Designing a minibinder for the small subunit of aniline dioxygenase

The target is the small subunit of dioxygenase in aniline dioxygenase, from Actinomycetes.

Target sequence: MTVDAASEHSRTRPTPRPLPDPEILAFLYLEARLADEGRYSEWESLWADDDDTVEYRVPMHPDDDPRTTLAYINDNRRRIKSRVAQLNTGNRHSQTPPSVMRRIVSNSEVVAEDADTVTVESNFALFEYRIRQRFWAGRVIHTIRRSADGLRLIRKVVHLVDAGGPVETLAFLI

Starting binder sequence: GLTLEELIEEYEDEFAFFLDIVEQAIEQLIELIDNGDDDDEIEKVLESFESEYDWFYNEVIKHYL

Modelled complex:
């Protein structure tokens, strides 16, 4: 025991957060793959159907209040269904030719967990080619509910690194 | 300028985004009114919508005119 223990204690060092369980990580990878491959109906099936708190959100600024600010995406469950239907309408000008996409989801950390849910923050990098190479990156927050019939997505929030700046209109699921 | 049909095809994603913005604003206003929130919160939504309308006009509608 050192005499300086109090001063070292007053400089609290950050500690690592837990890694997600493998089944949670596999779910994150499935969500990303379905979005990348344009498998939008299968992507929609990952979401809880009966939860009033379902949220898919891409805010324009990280501290935006979802009650009073507009976002690149701000969907409840009904609007997720509408968005998927719109994405599935084929022959869209912005996707002719279609985007070829692959994203990496990594640096995942559990930031909250309760009896039924786990919240995971991850970094992502998305490589997209349509006409030219485009790059998208940011931090993504997933809240996943464990239920008797499997894992369901109840929240996905995406903070783009270039949010607040010139962000092109999204023609796919980010 | 473009015909209306050409405009909708060329800017399909921008139209979809702006329609989504309209729906977001309507839902936010309904929720604020139902909760009895004050005029300041309502005005924030309207100002945010006006900013998005200005963007949509300048990026899309002006090509029709």
């Amino acid at each position: 025991m050192t005499v300086d223990a109090a001063s070292e204690h007053s400089r609290t060092r950050p500690t690592p957060r837990p890694l997600p369980d493998p089944e949670i990580l596999a779910f994150l990878y499935l969500e990303a793959r379905l979005a990348d491959e344009g498998r939008y109906s299968e992507w929609e099936s990952l979401w809880a159907d009966d939860d009033d708190t379902v949220e898919y959100r891409v805010p324009m600024h990280p501290d935006d209040d979802p009650r009073t600010t507009l976002a690149y995406i701000n969907d409840n469950r009904r609007r997720i269904k509408s968005r998927v239907a719109q994405l599935n309408t084929g022959n869209r000008h912005s996707q002719t030719p279609p985007s070829v996409m692959r994203r990496i989801v990594s640096n995942s950390e559990v930031v909250a967990e309760d009896a039924d849910t786990v919240t995971v923050e991850s970094n992502f990098a998305l490589f997209e080619y349509r006409i030219r190479q485009r790059f998208w990156a940011g931090r993504v927050i997933h809240t996943i509910r464990r239920s008797a019939d499997g894992l369901r997505l109840i929240r996905k929030v995406v903070h783009l690194v270039d949010a607040g700046g010139p962000v092109e209109t999204l023609a796919f699921l980010i | 300028g473009l015909t209306l049909e050409e405009l909708i095809e060329e800017y399909e994603d921008e139209f979809a985004f702006f329609l989504d913005i309209v729906e977001q604003a309507i839902e936010q206003l309904i929720e604020l009114i139902d909760n009895g929130d004050d005029d300041d919160e309502i005005e924030k939504v309207l100002e945010s919508f006006e900013s998005e309308y200005d963007w949509f006009y300048n990026e899309v509608i002006k090509h029709y005119l």

Nothing here is measured in an assay: every structure and every effect on binding is a model's prediction.

Should the binder carry E27Y+D37E, its affinity for the target is predicted to fall. Glu27, on the binder's first helix, forms a salt bridge with the target's Arg78, which tyrosine only grazes. In the binder's loop, glutamate keeps the bridge that Asp37 makes to the target's Arg67. Elsewhere, binder Glu12 stops resting against target Arg92. The missing charge at 27 is the likelier cause, though neither swap is tested alone.

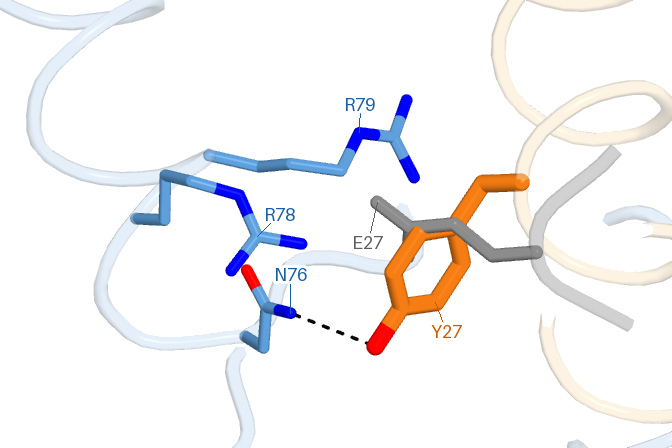
E27Y near the target's Asn76, Arg78 and Arg79, with the old side chain gray, the new one orange and target residues blue. Throughout, dashed lines are the polar contacts of just the one model drawn; only those that persist from model to model count as bonds in the text.

When E12K+D20Q is introduced into the best design so far, still the starting one, predicted binding declines sharply. Both acids belong to the first helix. Glu12 lies against the target's Arg92 and hydrogen-bonds to the His93 backbone, while Asp20 pairs with Arg79 and Arg83, despite the like charge of the target's Asp75 nearby. The mutant has no reliable bound arrangement to inspect. Plausibly, adding a positive charge and removing negative ones suits this arginine-rich surface poorly.

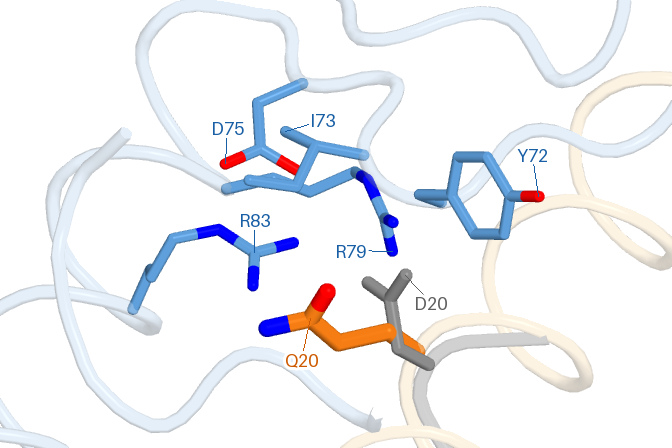
D20Q laid onto the earlier design's pose, with the target's Tyr72, Ile73, Asp75, Arg79 and Arg83.

It seems from the prediction that F17W+E27G is strongly unfavorable to binding. Phe17, on the first helix, sits against the target's Tyr72, and tryptophan may be too large for that space. Glycine cannot keep the bridge from position 27 to the target's Arg78, and it tends to destabilize helices. The model cannot place this mutant with confidence, and either swap could be responsible.

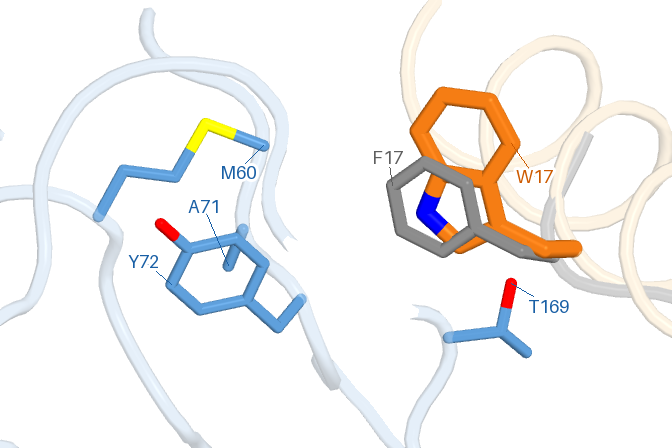
F17W with the target's Met60, Ala71, Tyr72 and Thr169.

The computed outcome of E10Q for engagement of the target is essentially no change. Glu10, early in the first helix, only brushes the target's His93, and glutamine does the same. A charge at the rim with no close partner appears dispensable, and the swap is not kept.

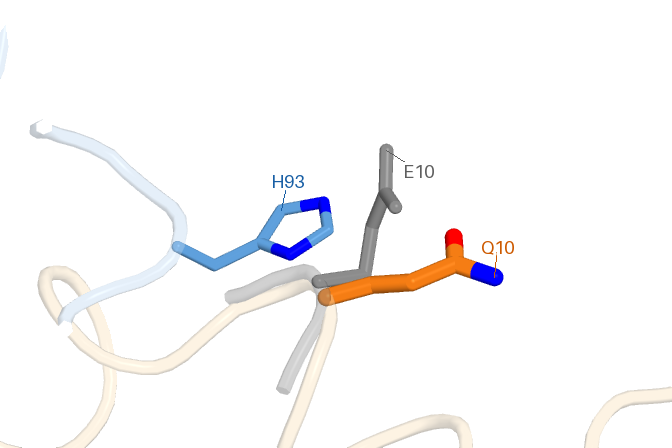
E10Q beside the target's His93.

Should the binder carry F17Y, its predicted affinity will hold about steady. Tyrosine leans on the target's Tyr72 just as phenylalanine does. The shared ring presumably does the work, with the added hydroxyl tolerated but bringing no evident benefit. Phe17 stays.

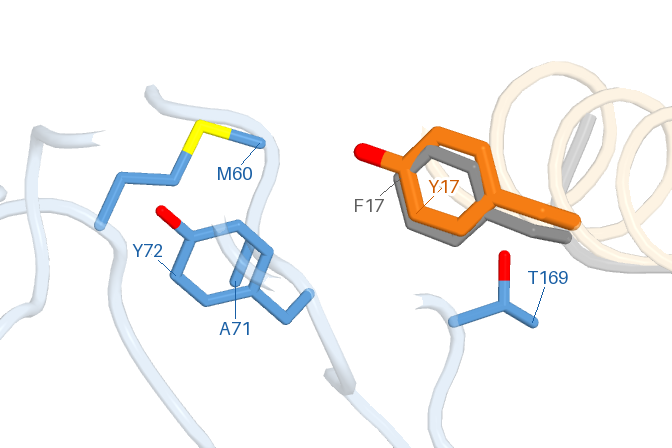
F17Y with the target's Met60, Ala71, Tyr72 and Thr169.

When E27D is introduced, modelled binding stays much the same. The shorter acid keeps the salt bridge to the target's Arg78 and adds one to Arg79, but the binder's Asp20 and Glu23 lose their bridges to Arg79. The pairings seem to be redistributed with no net gain, so a new salt bridge must be weighed against those that disappear. Glu27 stays.

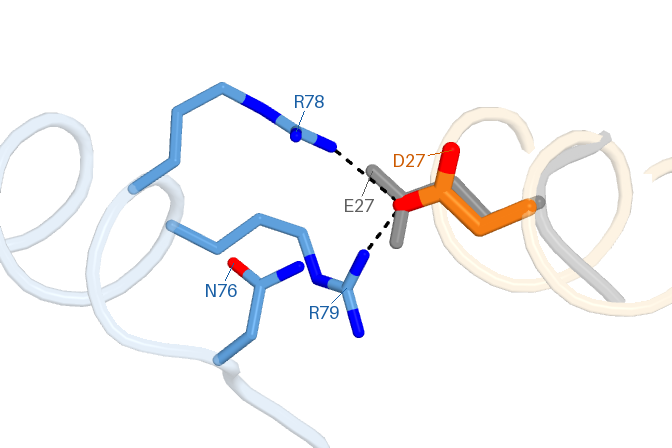
E27D with the target's Asn76, Arg78 and Arg79.

Q24A+K44T, placed in the best design so far, appears highly unfavorable to predicted binding. Gln24, in the middle of the first helix, fits against the target's Leu70 and Asn74 and hydrogen-bonds to the backbone of Ala71. Lys44, on the second helix, touches the target's Thr68. No dependable complex emerges for the mutant. Alanine has no side-chain group for hydrogen bonding and threonine has less reach than lysine, so both swaps may loosen the hold on this target loop.

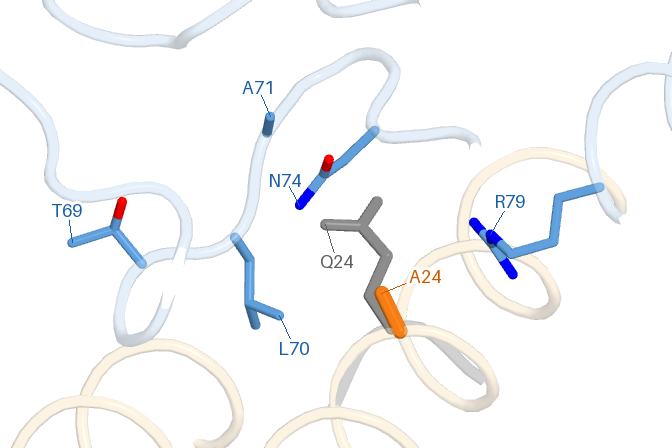
Q24A laid onto the earlier design's pose, with the target's Thr69, Leu70, Ala71, Asn74 and Arg79.

The predicted outcome of E27Y+L32V is a large loss. Tyrosine again removes the acid facing the target's Arg78. Leu32, late in the first helix, rests on the target's Thr68, and valine is shorter and less suited to a helix. The model finds no convincing fit. Since E27Y does less harm alongside D37E, the valine or this particular combination probably adds to the damage.

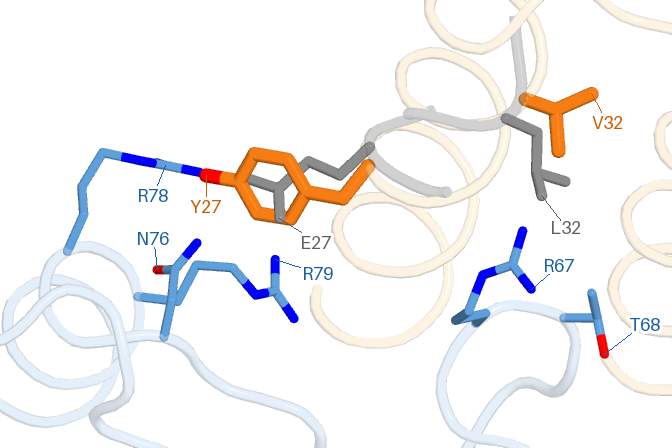
E27Y+L32V laid onto the earlier design's pose, with the target's Arg67, Thr68, Asn76, Arg78 and Arg79.

Should the binder carry E10D+Q24Y, its affinity is expected to fall steeply. The mutant's position on the target becomes uncertain. Glu10 has only a glancing contact with the target's His93 and tolerates glutamine, so suspicion falls mainly on position 24. A rigid tyrosine ring is unlikely to reproduce the way glutamine fits by the target's Leu70 and Asn74 while bonding to the Ala71 backbone.

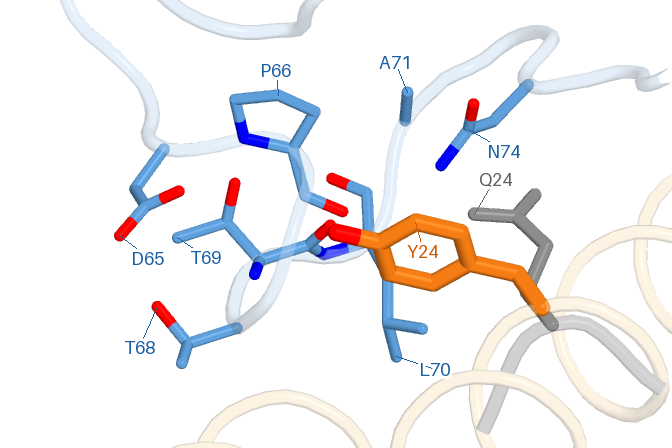
Q24Y laid onto the earlier design's pose, with the target's Asp65, Pro66, Thr68, Thr69, Leu70, Ala71 and Asn74.

When Q24H+E41L is introduced, computed binding declines severely. Histidine can form hydrogen bonds, but its ring has a different reach and geometry from the amide of Gln24, and may miss the target's Ala71 backbone. On the second helix, leucine replaces Glu41, which lies against the target's Thr68, taking another negative charge from the binder. With no trustworthy structure of the complex, these explanations remain inferences.

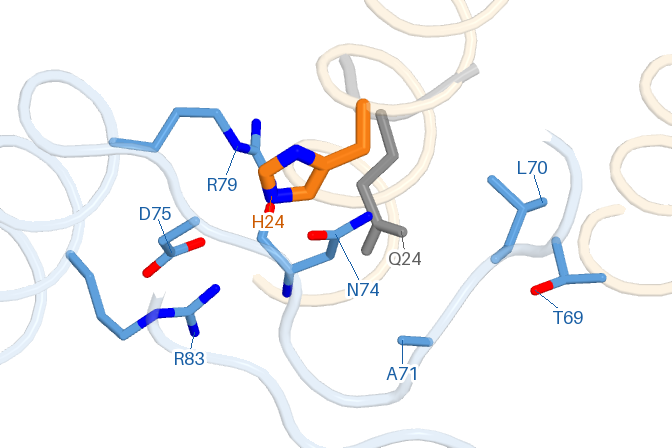
Q24H laid onto the earlier design's pose, with the target's Thr69, Leu70, Ala71, Asn74, Asp75, Arg79 and Arg83.

It seems that I21F+Q28Y is very unfavorable to binding in the model. Both positions face the same target loop from the first helix. Ile21 nestles against the target's Leu70, while Gln28 hydrogen-bonds to the backbone of Pro66 and Thr69 and touches Arg67 and Thr68. The mutant cannot be placed reliably. Two aromatic rings may crowd the loop, and tyrosine may be unable to replace the backbone bonds.

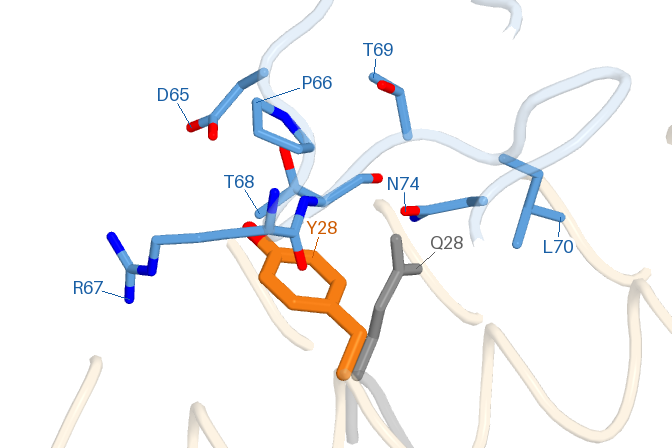
Q28Y laid onto the earlier design's pose, with the target's Asp65, Pro66, Arg67, Thr68, Thr69, Leu70 and Asn74.

For engagement of the target, the modelled outcome of Q24R+E52K is a heavy loss. Arginine puts a long, positive side chain where Gln24 meets the target's Ala71 and Asn74, near Arg79 and Arg83. Lysine reverses the charge of Glu52, which lies on the second helix against the target's Met60. Again the bound arrangement is unresolved. Small, aromatic and charged replacements of Gln24 have all fared badly, suggesting that its amide fits specifically, although each comes with a second swap.

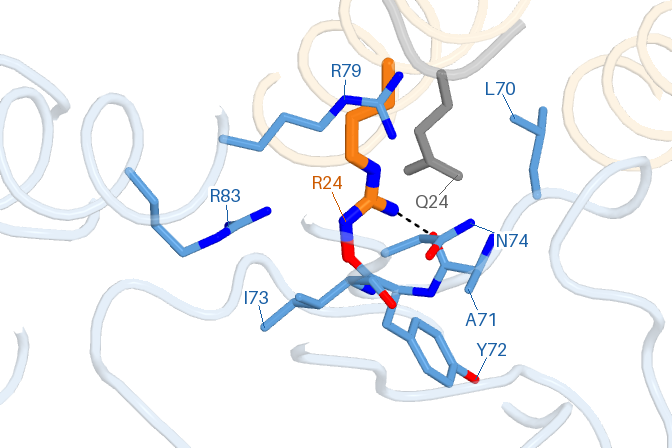
Q24R with the target's Leu70, Ala71, Tyr72, Ile73, Asn74, Arg79 and Arg83.

Should the binder carry E12Q+A16H, its computed affinity will be roughly unchanged. Gln12 keeps the hydrogen bond to the target's His93 backbone and rests on His93 instead of Arg92. One helical turn along, Ala16 scarcely reaches the target's Gln86, whereas histidine hydrogen-bonds to it and lies against both Gln86 and Arg92. However, the binder's Asp20 and Glu23 lose their salt bridges to the target's Arg79. Gains and losses may cancel, and neither swap is kept.

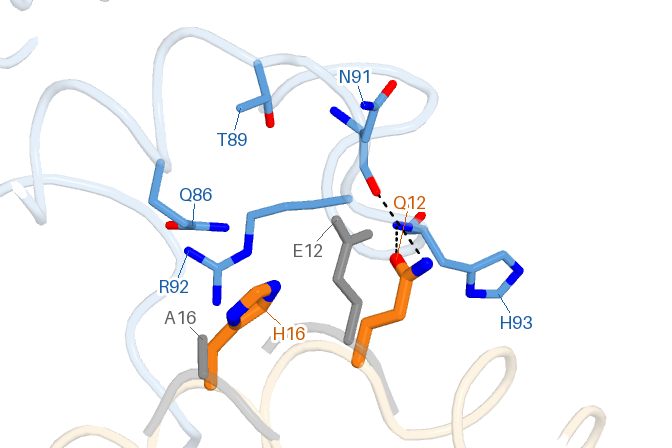
E12Q+A16H with the target's Gln86, Thr89, Asn91, Arg92 and His93.

When Q28K+D37Y is introduced, predicted binding improves. Lys28 retains the hydrogen bond to the target's Pro66 backbone and gives up the one to Thr69. It lies along Thr68, Thr69 and Leu70, and the binder's Ala25 now also meets Leu70. Tyr37 loses the salt bridge to the target's Arg67 and finds no lasting contact. The flexible lysine may fit the loop more closely, but the two swaps cannot be credited separately. Both are carried forward in the new best design so far.

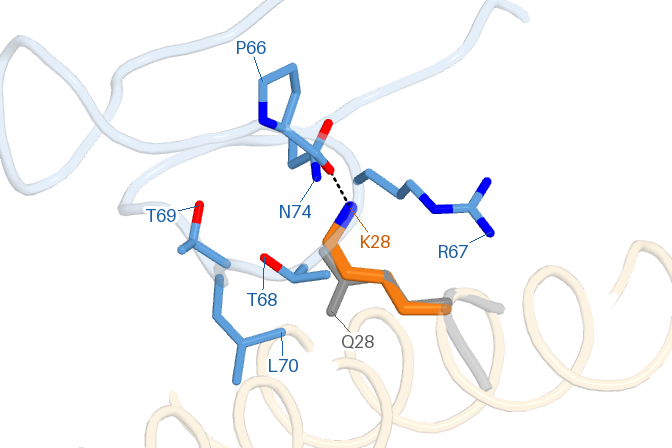
Q28K with the target's Pro66, Arg67, Thr68, Thr69, Leu70 and Asn74.

L2M, added to that design, seems inconsequential for predicted binding. Position 2 lies in the binder's N-terminal tail, where neither leucine nor methionine keeps in contact with the target. The binder's Glu41 comes to touch the target's Arg67, without apparent benefit. The swap is dropped.

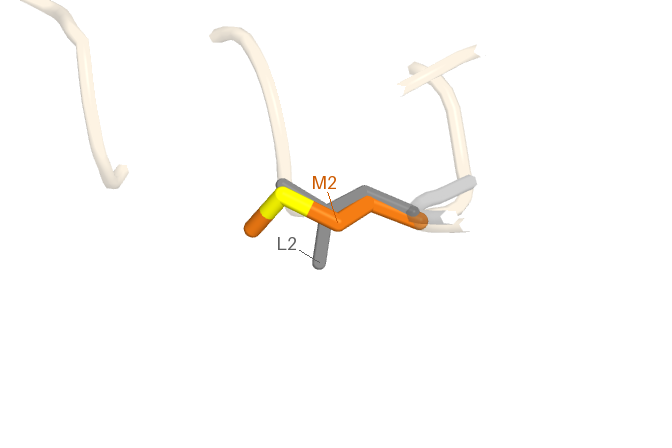
L2M, with no target residue close enough to be drawn.

The predicted outcome of E52L is an improvement. Glu52 holds a charge against the target's nonpolar Met60, while leucine packs against both Met60 and Leu70. Further contacts appear from the binder's Asp13 to the target's Ser94, and from the binder's Glu14 and Phe17 to the target's Thr169. Here a single swap earns the credit, probably because a hydrocarbon side chain covers this hydrophobic patch without the cost of stripping water from an acid. Leu52 joins the best design so far.

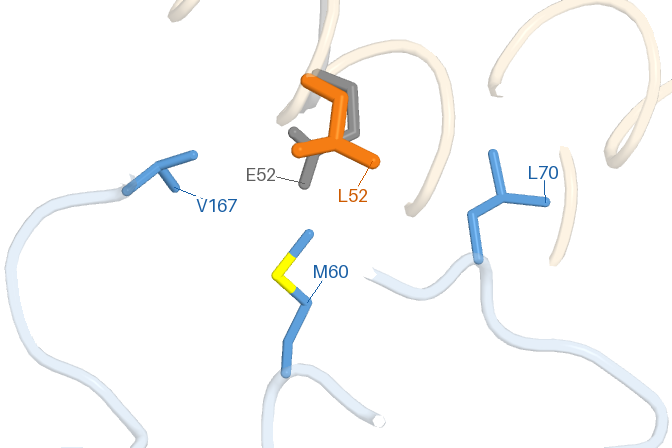
E52L with the target's Met60, Leu70 and Val167.

Should this design carry E27K+L32K, its affinity is predicted to drop sharply. Lysine at 27 replaces an attraction to the target's Arg78 with a likely repulsion. Leu32 now rests on the target's Arg67, so lysine there also brings positive charges together. The model settles on no credible complex, and the swaps are discarded. Every mutant lacking an acid at 27 has fared worse, though always with another swap present.

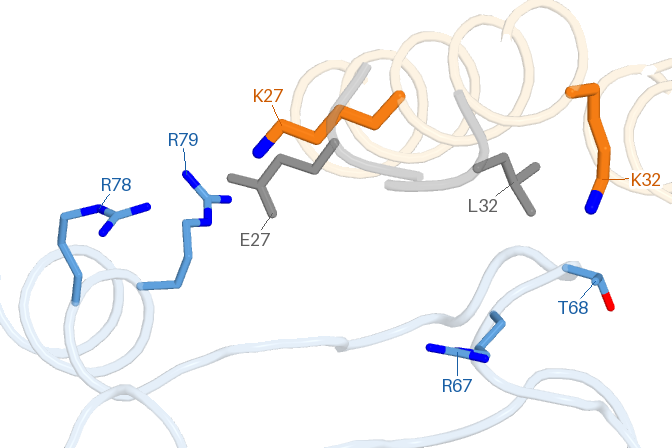
E27K+L32K with the target's Arg67, Thr68, Arg78 and Arg79.

When D38P+S48H is introduced into the best design so far, modelled binding improves. On the second helix, Ser48 by now both touches the target's Leu70 and hydrogen-bonds to its backbone. Histidine preserves these interactions and extends to Thr69. Loop position 38 has no stable target contact as either aspartate or proline, although proline may stiffen the loop. The binder's Lys28 and Tyr37 now lie against the target's Arg67, while the contacts gained by Asp13, Glu14 and Phe17 with E52L disappear. Fuller coverage of the target loop may explain the gain, but either swap could contribute, and both are kept.

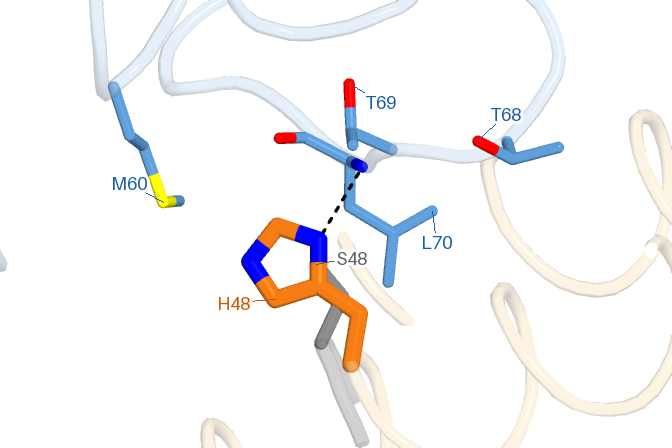
S48H with the target's Met60, Thr68, Thr69 and Leu70.

The best design overall carries Q28K+D37Y+D38P+S48H+E52L. It is predicted to bind far better than the starting design, and its interface is modelled with confidence.

Final binder sequence: GLTLEELIEEYEDEFAFFLDIVEQAIEKLIELIDNGYPDDEIEKVLEHFESLYDWFYNEVIKHYL

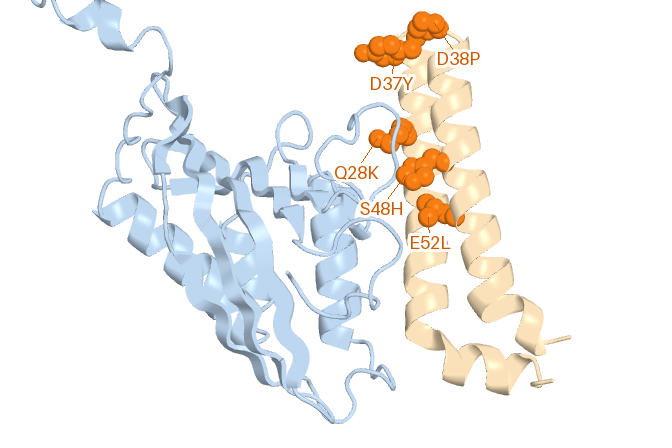
The whole final complex, with the target pale blue, the binder pale orange and the side chains that differ from the start as orange spheres.

The predictions favor a binder that wraps the target's loop from Pro66 to Ala71 and covers Leu70 and Met60 with nonpolar surface. The binder's Ile21, Ala25, Phe49 and Leu52 provide that cover, with the clearest evidence for leucine at 52. Close to the loop, the favored side chains combine packing with hydrogen bonds to the target's backbone: glutamine at 24, lysine at 28 and histidine at 48. The last two are supported only together with their partner swaps, Tyr37 and Pro38. Position 17 takes phenylalanine or tyrosine against the target's Tyr72.

Around this core, the predictions favor acids facing the target's arginines: binder Asp13 by Arg92, Asp20 and Glu23 by Arg79, Asp20 also by Arg83, glutamate or aspartate at 27 by Arg78, and Glu41 by Arg67. Positions 2 and 10 offer little with the swaps tried. Judging from paired swaps, the changes to avoid are replacing Gln24, removing the acid at 20 or 27, placing lysine at 12, 27, 32 or 52, and introducing tryptophan at 17 or aromatic rings at 21 and 28.